Client: The target is the CorA-like Mg2+ transporter protein from Clostridium: MIQIYKSISESNPSLKTLDNLEPGCWINIVAPSDEELILISKKTGVPLPFLKAPLDDEETSRIDIEDNCLLVVVDIPFTEMEDNSLTYDTYPLAIIHTEKQLITVCLKNSRILQTS

The starting minibinder is: MEEKKSLSELFLKLFLRALSSLKNSPKSSSPSSREAFEELLEKAFDYLFERFEDKEEFEKFFEERLEDDPEVKEVFKKFIKKKFN

Computed backbone of the complex, before any changes:
Amino acid sequence: MIQIYKSISESNPSLKTLDNLEPGCWINIVAPSDEELILISKKTGVPLPFLKAPLDDEETSRIDIEDNCLLVVVDIPFTEMEDNSLTYDTYPLAIIHTEKQLITVCLKNSRILQTS
Amino acid sequence: MEEKKSLSELFLKLFLRALSSLKNSPKSSSPSSREAFEELLEKAFDYLFERFEDKEEFEKFFEERLEDDPEVKEVFKKFIKKKFN
């Protein structure tokens, strides 16, 4: 699942949805396949290991810099109803800043990634 | 120029939401988590500095956007002292 957003302007930070990548967009990636990540890596120049970072649940919160790309990995809380029981767990969110795009990758949707 | 500020602003918004979510988690109250938190912020600030023309522009951008995050603002001020001292 790949969603592409871009702010309308500096004075209007509201987000609009795009059909294609362009400079200055935010690419929100949720529960991706390997094929989707390979495509994004090719289109953006982001190292594939950066895009795959949140797929490994042994990630600790960290930062890496490679090829003028910043990777931030943060374990975020997740609450879900499962068989009449609430579960609390964490899963990694990758936030990637580049010269041309912001990219977020996670295995599940989160309120942190809401556009409103 | 406008696209660079827009990306940095959105990055900061999402990053601060993620850190706030982590800080309010039952698992995240330890001193080692706080040290890791500060280290992440410092590296992110150092990386983002390269996207600004000078110290004054950088400080203004972040001070305006960190008003509601006093813990983050404190780390930012320490970063500025280290970076320009």

Consultant: Every structure here, and the effect of every substitution, is computed rather than measured.

Client: The first candidate changes the binder's Met1 to Glu, Leu14 to Ile, Leu22 to Ala and Ala36 to Arg. Leu14 lies against the target's Trp26, and Leu22 against Val74; the other two make no lasting contact.

Consultant: It is predicted to bind more tightly and becomes the parent. Ile14, in helix 1, keeps Trp26 and adds the target's Ile95 and Thr104. Ala22 and Arg36 only graze the target, and Glu1 stays free. Ile may fit this hydrophobic strand surface better, but no substitution is isolated.

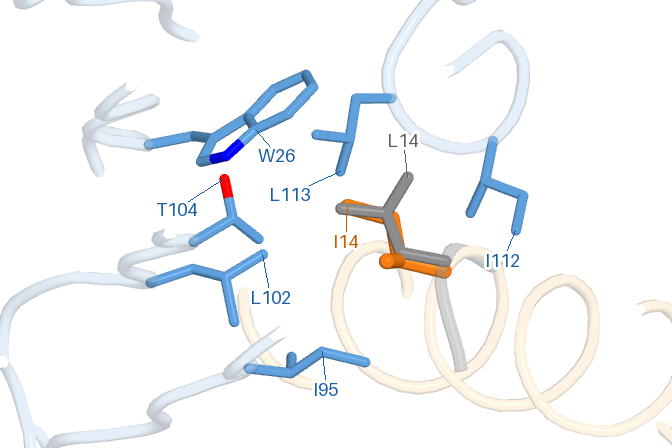
Leu14 to Ile near target Trp26, Ile95 and Thr104, with the old side chain gray, the new orange and target residues blue. In every panel, a dashed line is a polar contact in that particular model; some don't hold up in repeat predictions, and the text doesn't count them.

Client: What about Ser8 to Asn, in helix 1? The serine just brushes the target's His97.

Consultant: This is predicted to stabilize the complex, so Asn8 joins the parent. It hydrogen-bonds to His97, probably because the longer amide reaches farther than the hydroxyl.

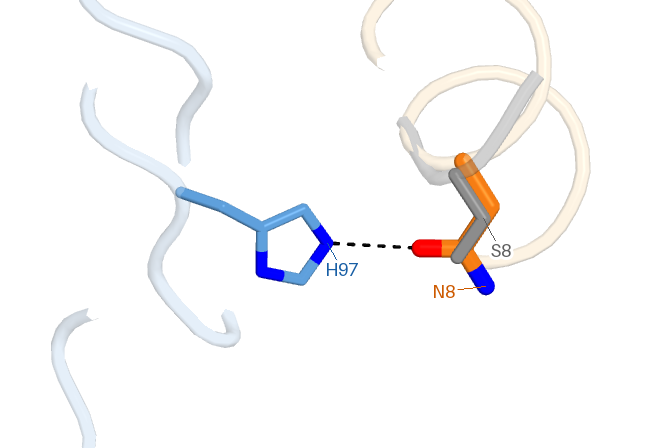
Ser8 to Asn beside target His97.

Client: Take Arg17 to Glu, Lys23 to Leu, Arg36 to Ala and Leu40 to Met. Arg17 hydrogen-bonds to the target backbone at Ile112 and Gln114, Lys23 is free, Arg36 grazes Ser61, and Leu40 covers Ser61, Arg62 and Ile63.

Consultant: Predicted binding is essentially unchanged, and the parent stays. Glu17 touches Ile112 without those bonds, Met40 keeps only Ile63, and Leu23 and Ala36 are free. The lost contacts appear dispensable.

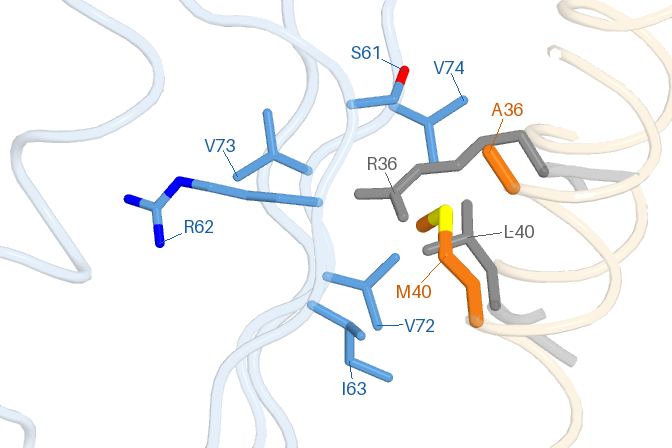
Leu40 to Met and Arg36 to Ala near target Ser61, Arg62 and Ile63.

Client: And Glu3 to Leu, Leu10 to Val, Arg36 to Glu and Lys43 to Arg? On the target, Glu3 forms a salt bridge with Lys6, Leu10 meets Trp26 and Leu102, Arg36 skims Ser61, and Lys43 touches Ile63.

Consultant: The set is computed to be unfavorable. Leu3 trades the salt bridge for Pro23 and Gly24, Val10 keeps its partners, Glu36 is free, and Arg43 adds a bond to Ile63's backbone. The missing charge pair or valine's shorter reach could be responsible.

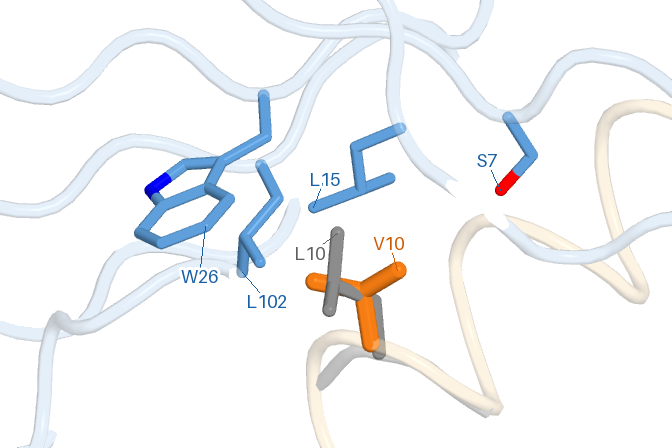
Leu10 to Val near target Leu15, Trp26 and Leu102.

Client: Suppose Ser6 goes to His, Phe11 to Gly, Ile14 to Trp and Arg36 to Tyr. Phe11 nestles among the target's Leu70, Val72, Ile95, His97 and Leu102. Ile14 meets Trp26, Ile95 and Thr104, while Ser6 brushes Ser7 and Arg36 brushes Ser61.

Consultant: That is predicted to destabilize the complex severely. Gly11 hardly reaches the target, Trp14 shifts toward Leu102, Ile112 and Leu113, and His6 is free. Tyr36 gains backbone bonds to Ser61 and Arg62. Glycine likely leaves a hydrophobic cavity and loosens helix 1, though tryptophan's bulk may contribute.

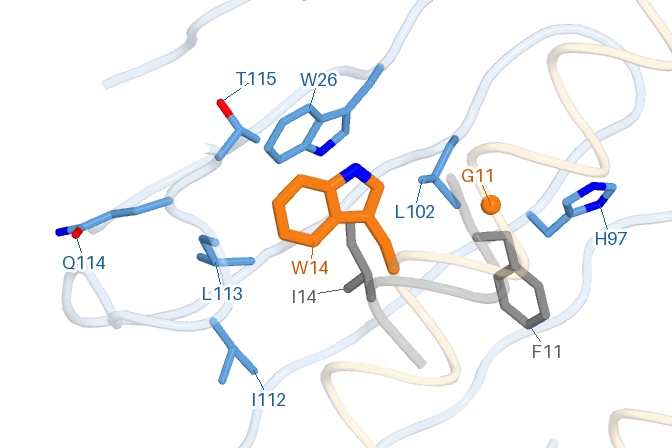
Ile14 to Trp and Phe11 to Gly near target Trp26, His97 and Leu102.

Client: How does Ser6 to Met fare alone, given its faint contact with the target's Ser7?

Consultant: It is computed to be neutral and is not kept. Met6 lies along the target's Ser7, Ser9 and Glu10, a polar patch that probably offers a greasy side chain little.

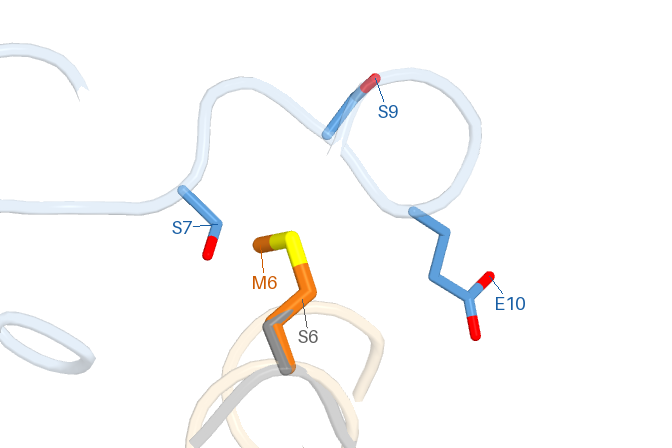
Ser6 to Met beside target Ser7, Ser9 and Glu10.

Client: Consider Glu3 to Lys, Phe11 to Thr, Ala18 to Val and Tyr47 to Ile. Glu3 pairs with the target's Lys6, Phe11 fills its pocket, and Ala18 touches Val74. Tyr47, in helix 2, rests on Ile65, Cys69 and Leu70 and hydrogen-bonds to Asn68 and His97.

Consultant: The candidate is predicted to bind far more weakly. Lys3 faces a like charge, and Ile47 keeps only Ile65 and Leu70. Thr11 bonds to His97 but leaves much of the pocket empty, while Val18 moves to Leu93, Ile95 and Ile112. Losing both aromatic rings is a plausible cause.

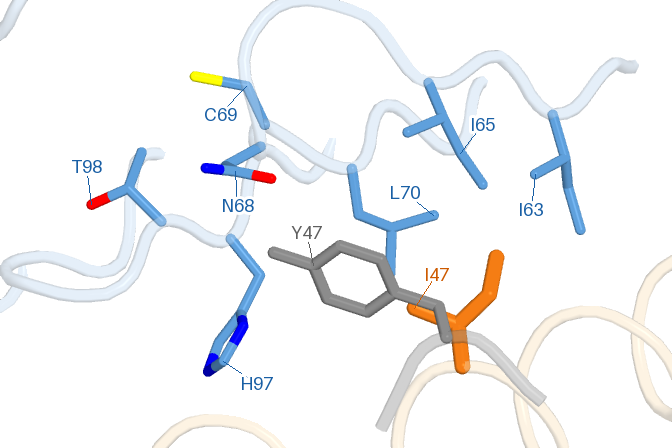
Tyr47 to Ile near target Ile65, Asn68, Leu70 and His97.

Client: What of Leu10 to Arg, Phe11 to Met, Leu40 to Ile and Leu48 to Phe? In order, they contact the target's Trp26 and Leu102, the pocket around Ile95, Ser61 through Ile63, and His97.

Consultant: Predicted binding holds about level, so the parent stands. Met11 keeps Ile95, His97 and Leu102 but loses Leu70 and Val72. Arg10 adds Leu15, while Ile40 and Phe48 retain their partners. Flexible methionine may adapt to the pocket, and arginine's hydrocarbon stem may stand in for leucine.

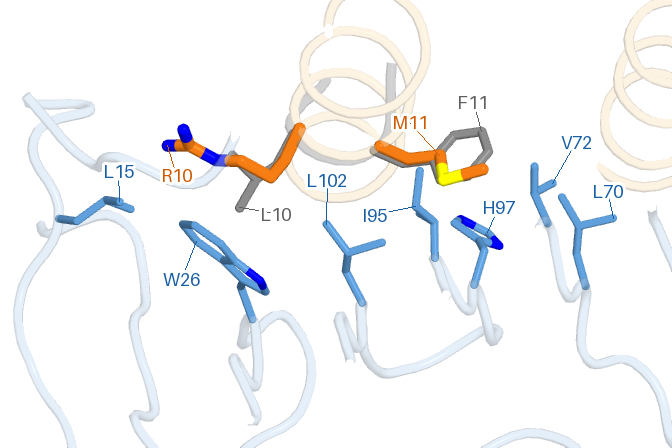
Phe11 to Met and Leu10 to Arg near target Trp26, Ile95 and Leu102.

Client: Now Phe11 to Leu, Leu40 to Gln, Lys43 to Tyr and Tyr47 to Arg. Phe11 and Tyr47 share the target's Leu70 and His97; Leu40 and Lys43 share Ile63.

Consultant: These are computed to be strongly unfavorable. No reliable binding arrangement emerges, so contacts cannot explain the result. Removing both rings is again a suspect.

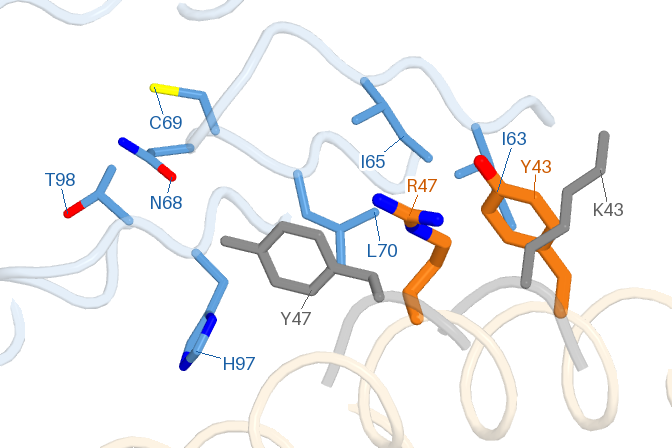
Tyr47 to Arg and Lys43 to Tyr, shown with target Ile63, Ile65 and His97.

Client: Another candidate has Phe15 to Leu, Arg36 to Ala, Leu40 to Met and Leu48 to Phe. Phe15 sits on the target's Val72 and Ile95, Arg36 grazes Ser61, Leu40 spans Ser61 through Ile63, and Leu48 meets His97.

Consultant: The complex is predicted to be about as stable as the parent's, and nothing carries forward. Leu15 keeps Val72, Ala36 is free, and Met40 and Phe48 preserve their contacts. Those helix 2 positions seem to accept varied hydrophobic shapes.

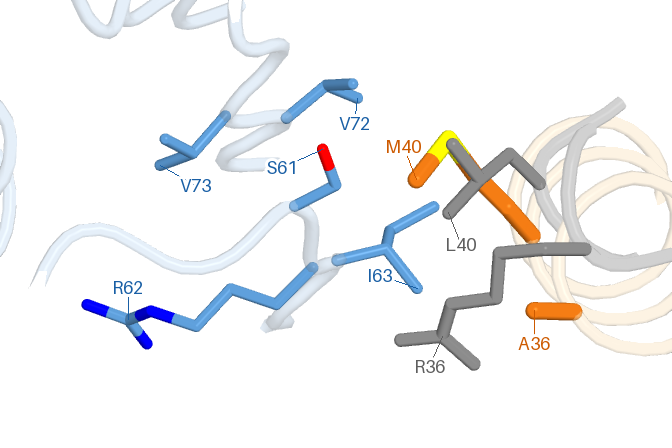
Leu40 to Met and Arg36 to Ala beside target Ser61, Arg62 and Ile63.

Client: How about Glu2 to Ser, Phe11 to Tyr, Ala18 to Val and Phe37 to Leu? Glu2 lies by the target's Glu10, Phe11 occupies its pocket, Ala18 meets Val74, and Phe37 skims Ser61.

Consultant: Much weaker binding is predicted. Tyr11 loses Leu70 and Val72, but so did Met11, so that alone is no explanation. Ser2 and Leu37 make only faint contacts. Tyrosine's hydroxyl may suit the pocket poorly, or Val18, now also against Leu93, Ile95 and Ile112, may crowd the interface.

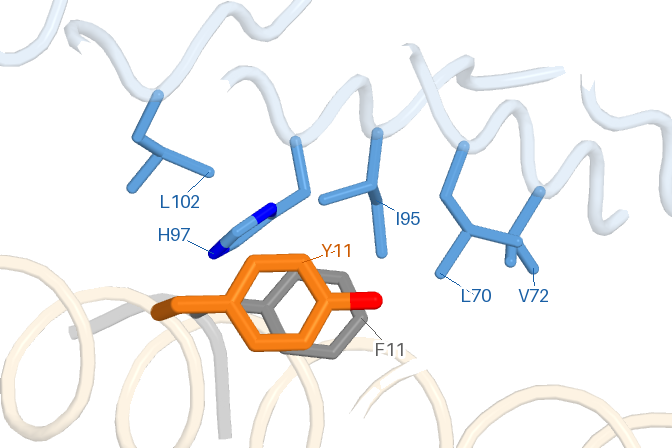
Phe11 to Tyr among target Leu70, Val72, Ile95, His97 and Leu102.

Client: Take Leu10 to Phe, Leu19 to Ile, Ala22 to Lys and Arg51 to Asn. Leu10 contacts the target's Trp26 and Leu102, Leu19 and Ala22 brush Val74, and Arg51 hydrogen-bonds to Asn68.

Consultant: Together they are predicted to destabilize the complex greatly. Phe10 adds Leu15, Ile19 is free, and Lys22 bonds to Ser61. Asn51 loses Asn68, and the salt bridges from binder Glu3 and Lys5 to target Lys6 and Glu10 disappear. The rigid ring may displace helix 1, or the bond to Asn68 may matter.

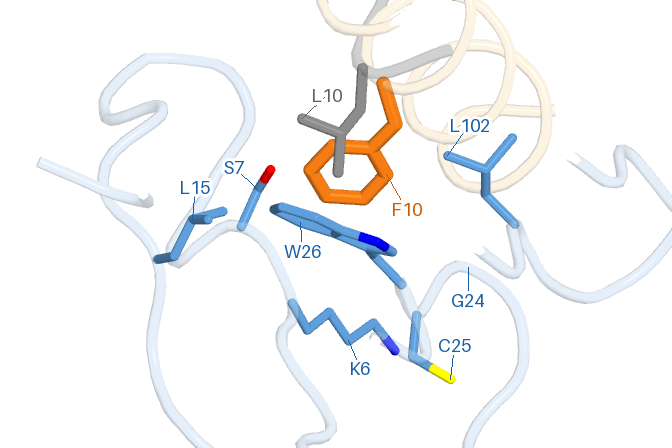
Leu10 to Phe near target Lys6, Leu15, Trp26 and Leu102.

Client: And Lys43 to Arg by itself, where the lysine leans on the target's Ile63?

Consultant: It makes no appreciable computed difference, so lysine stays. Arg43 keeps Ile63 and bonds to its backbone, perhaps only replacing a bond to water. It is thus an unlikely culprit in the earlier set containing it.

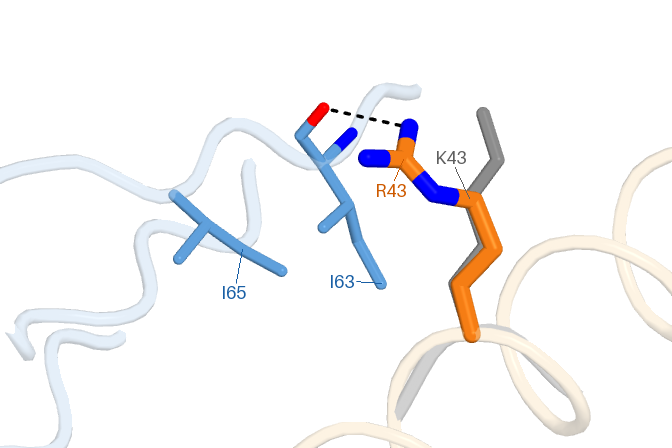
Lys43 to Arg beside target Ile63 and Ile65.

Client: What happens with Lys4 to Arg, Phe11 to Leu, Leu48 to Ala and Arg51 to His? Lys4 grazes the target's Glu99, Phe11 fills the pocket, Leu48 touches His97, and Arg51 bonds to Asn68.

Consultant: The result is computed to be highly unfavorable. Leu11 retains only His97 and Leu102, Arg4 and Ala48 are free, and neither His51 nor the binder's Tyr47 bonds to Asn68. Both helices probably lose support around His97.

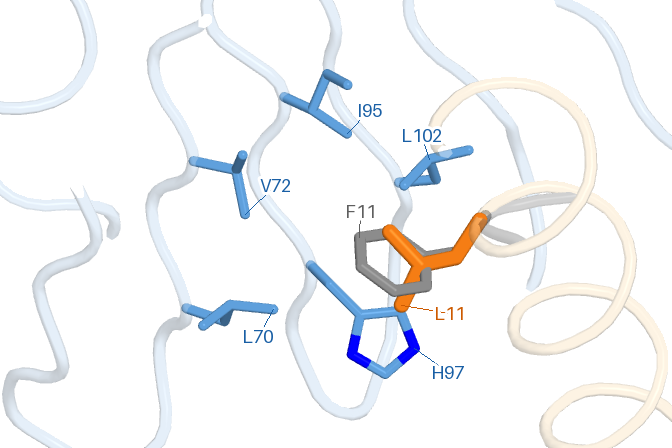
Phe11 to Leu near target Ile95, His97 and Leu102.

Client: What about Phe15 to Met alone? The ring rests on the target's Val72 and Ile95.

Consultant: It is predicted to bind more weakly. Met15 scarcely reaches either, and the binder's Phe11 loses Val72. That also happened in the neutral candidate with Leu15, so the difference may be that leucine still packs against Val72 itself.

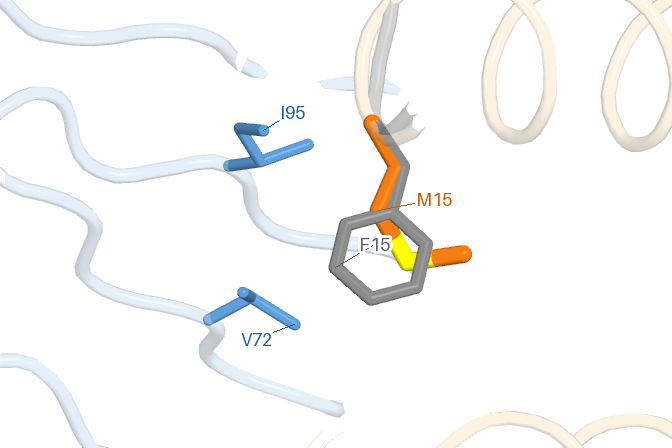
Phe15 to Met beside target Val72 and Ile95.

Client: Consider Glu2 to Arg, Leu7 to Arg, Ala18 to Leu and Arg51 to Gln. On the target, Glu2 adjoins Glu10, Leu7 contacts Gly24, Gln101 and Leu102, Ala18 meets Val74, and Arg51 bonds to Asn68.

Consultant: This is predicted to destabilize the complex sharply. Arg2 still touches Glu10, and Arg7 leaves Gly24 and Leu102 for backbone bonds to Thr98 and Glu99. Leu18 adds Ile76, Leu93 and Ile95, while Gln51 loses Asn68. Lost hydrophobic packing at 7, crowding at 18 or the missing bond could each contribute.

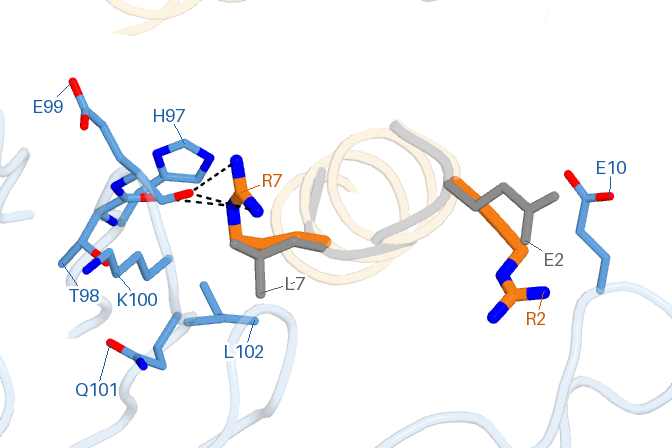
Leu7 to Arg and Glu2 to Arg near target Glu10, Thr98, Glu99 and Leu102.

Client: Which design comes out best?

Consultant: The second candidate, carrying Glu1, Asn8, Ile14, Ala22 and Arg36. It is predicted to bind far more tightly than the start, with a confidently modelled interface: EEEKKSLNELFLKIFLRALSSAKNSPKSSSPSSRERFEELLEKAFDYLFERFEDKEEFEKFFEERLEDDPEVKEVFKKFIKKKFN

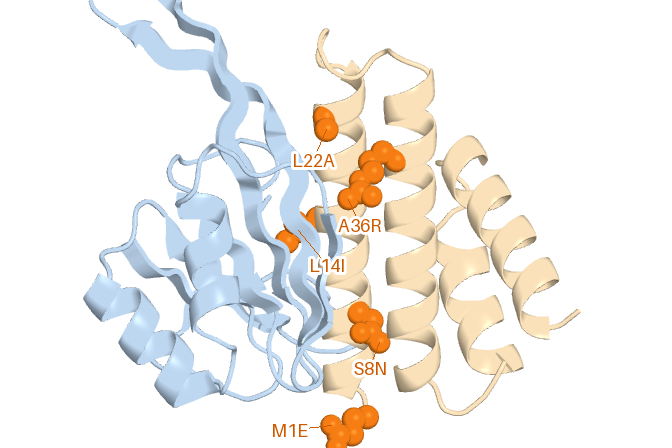
The final complex, with the target pale blue, the binder pale orange and side chains that differ from the start as orange spheres.

Client: So what does this target want from a binder?

Consultant: The predictions favor hydrophobic side chains from helix 1 on the target strands bearing Trp26, Val72, Ile95 and Leu102: Leu7, Leu10, Phe11, Ile14 and Phe15, with a small Ala18. They also favor hydrogen bonds around the target's His97 and Asn68, from Asn8, Tyr47 and Arg51, and a salt bridge from Glu3 to its Lys6. Binder positions 17, 36, 40 and 43 look more forgiving.

They disfavor Met at 15, Gly, Thr, Leu or Tyr at 11, enlarging Ala18, and replacing Tyr47 or Arg51. Only the substitutions at 6, 8, 15 and 43 appear alone, so the other preferences are inferred from combinations.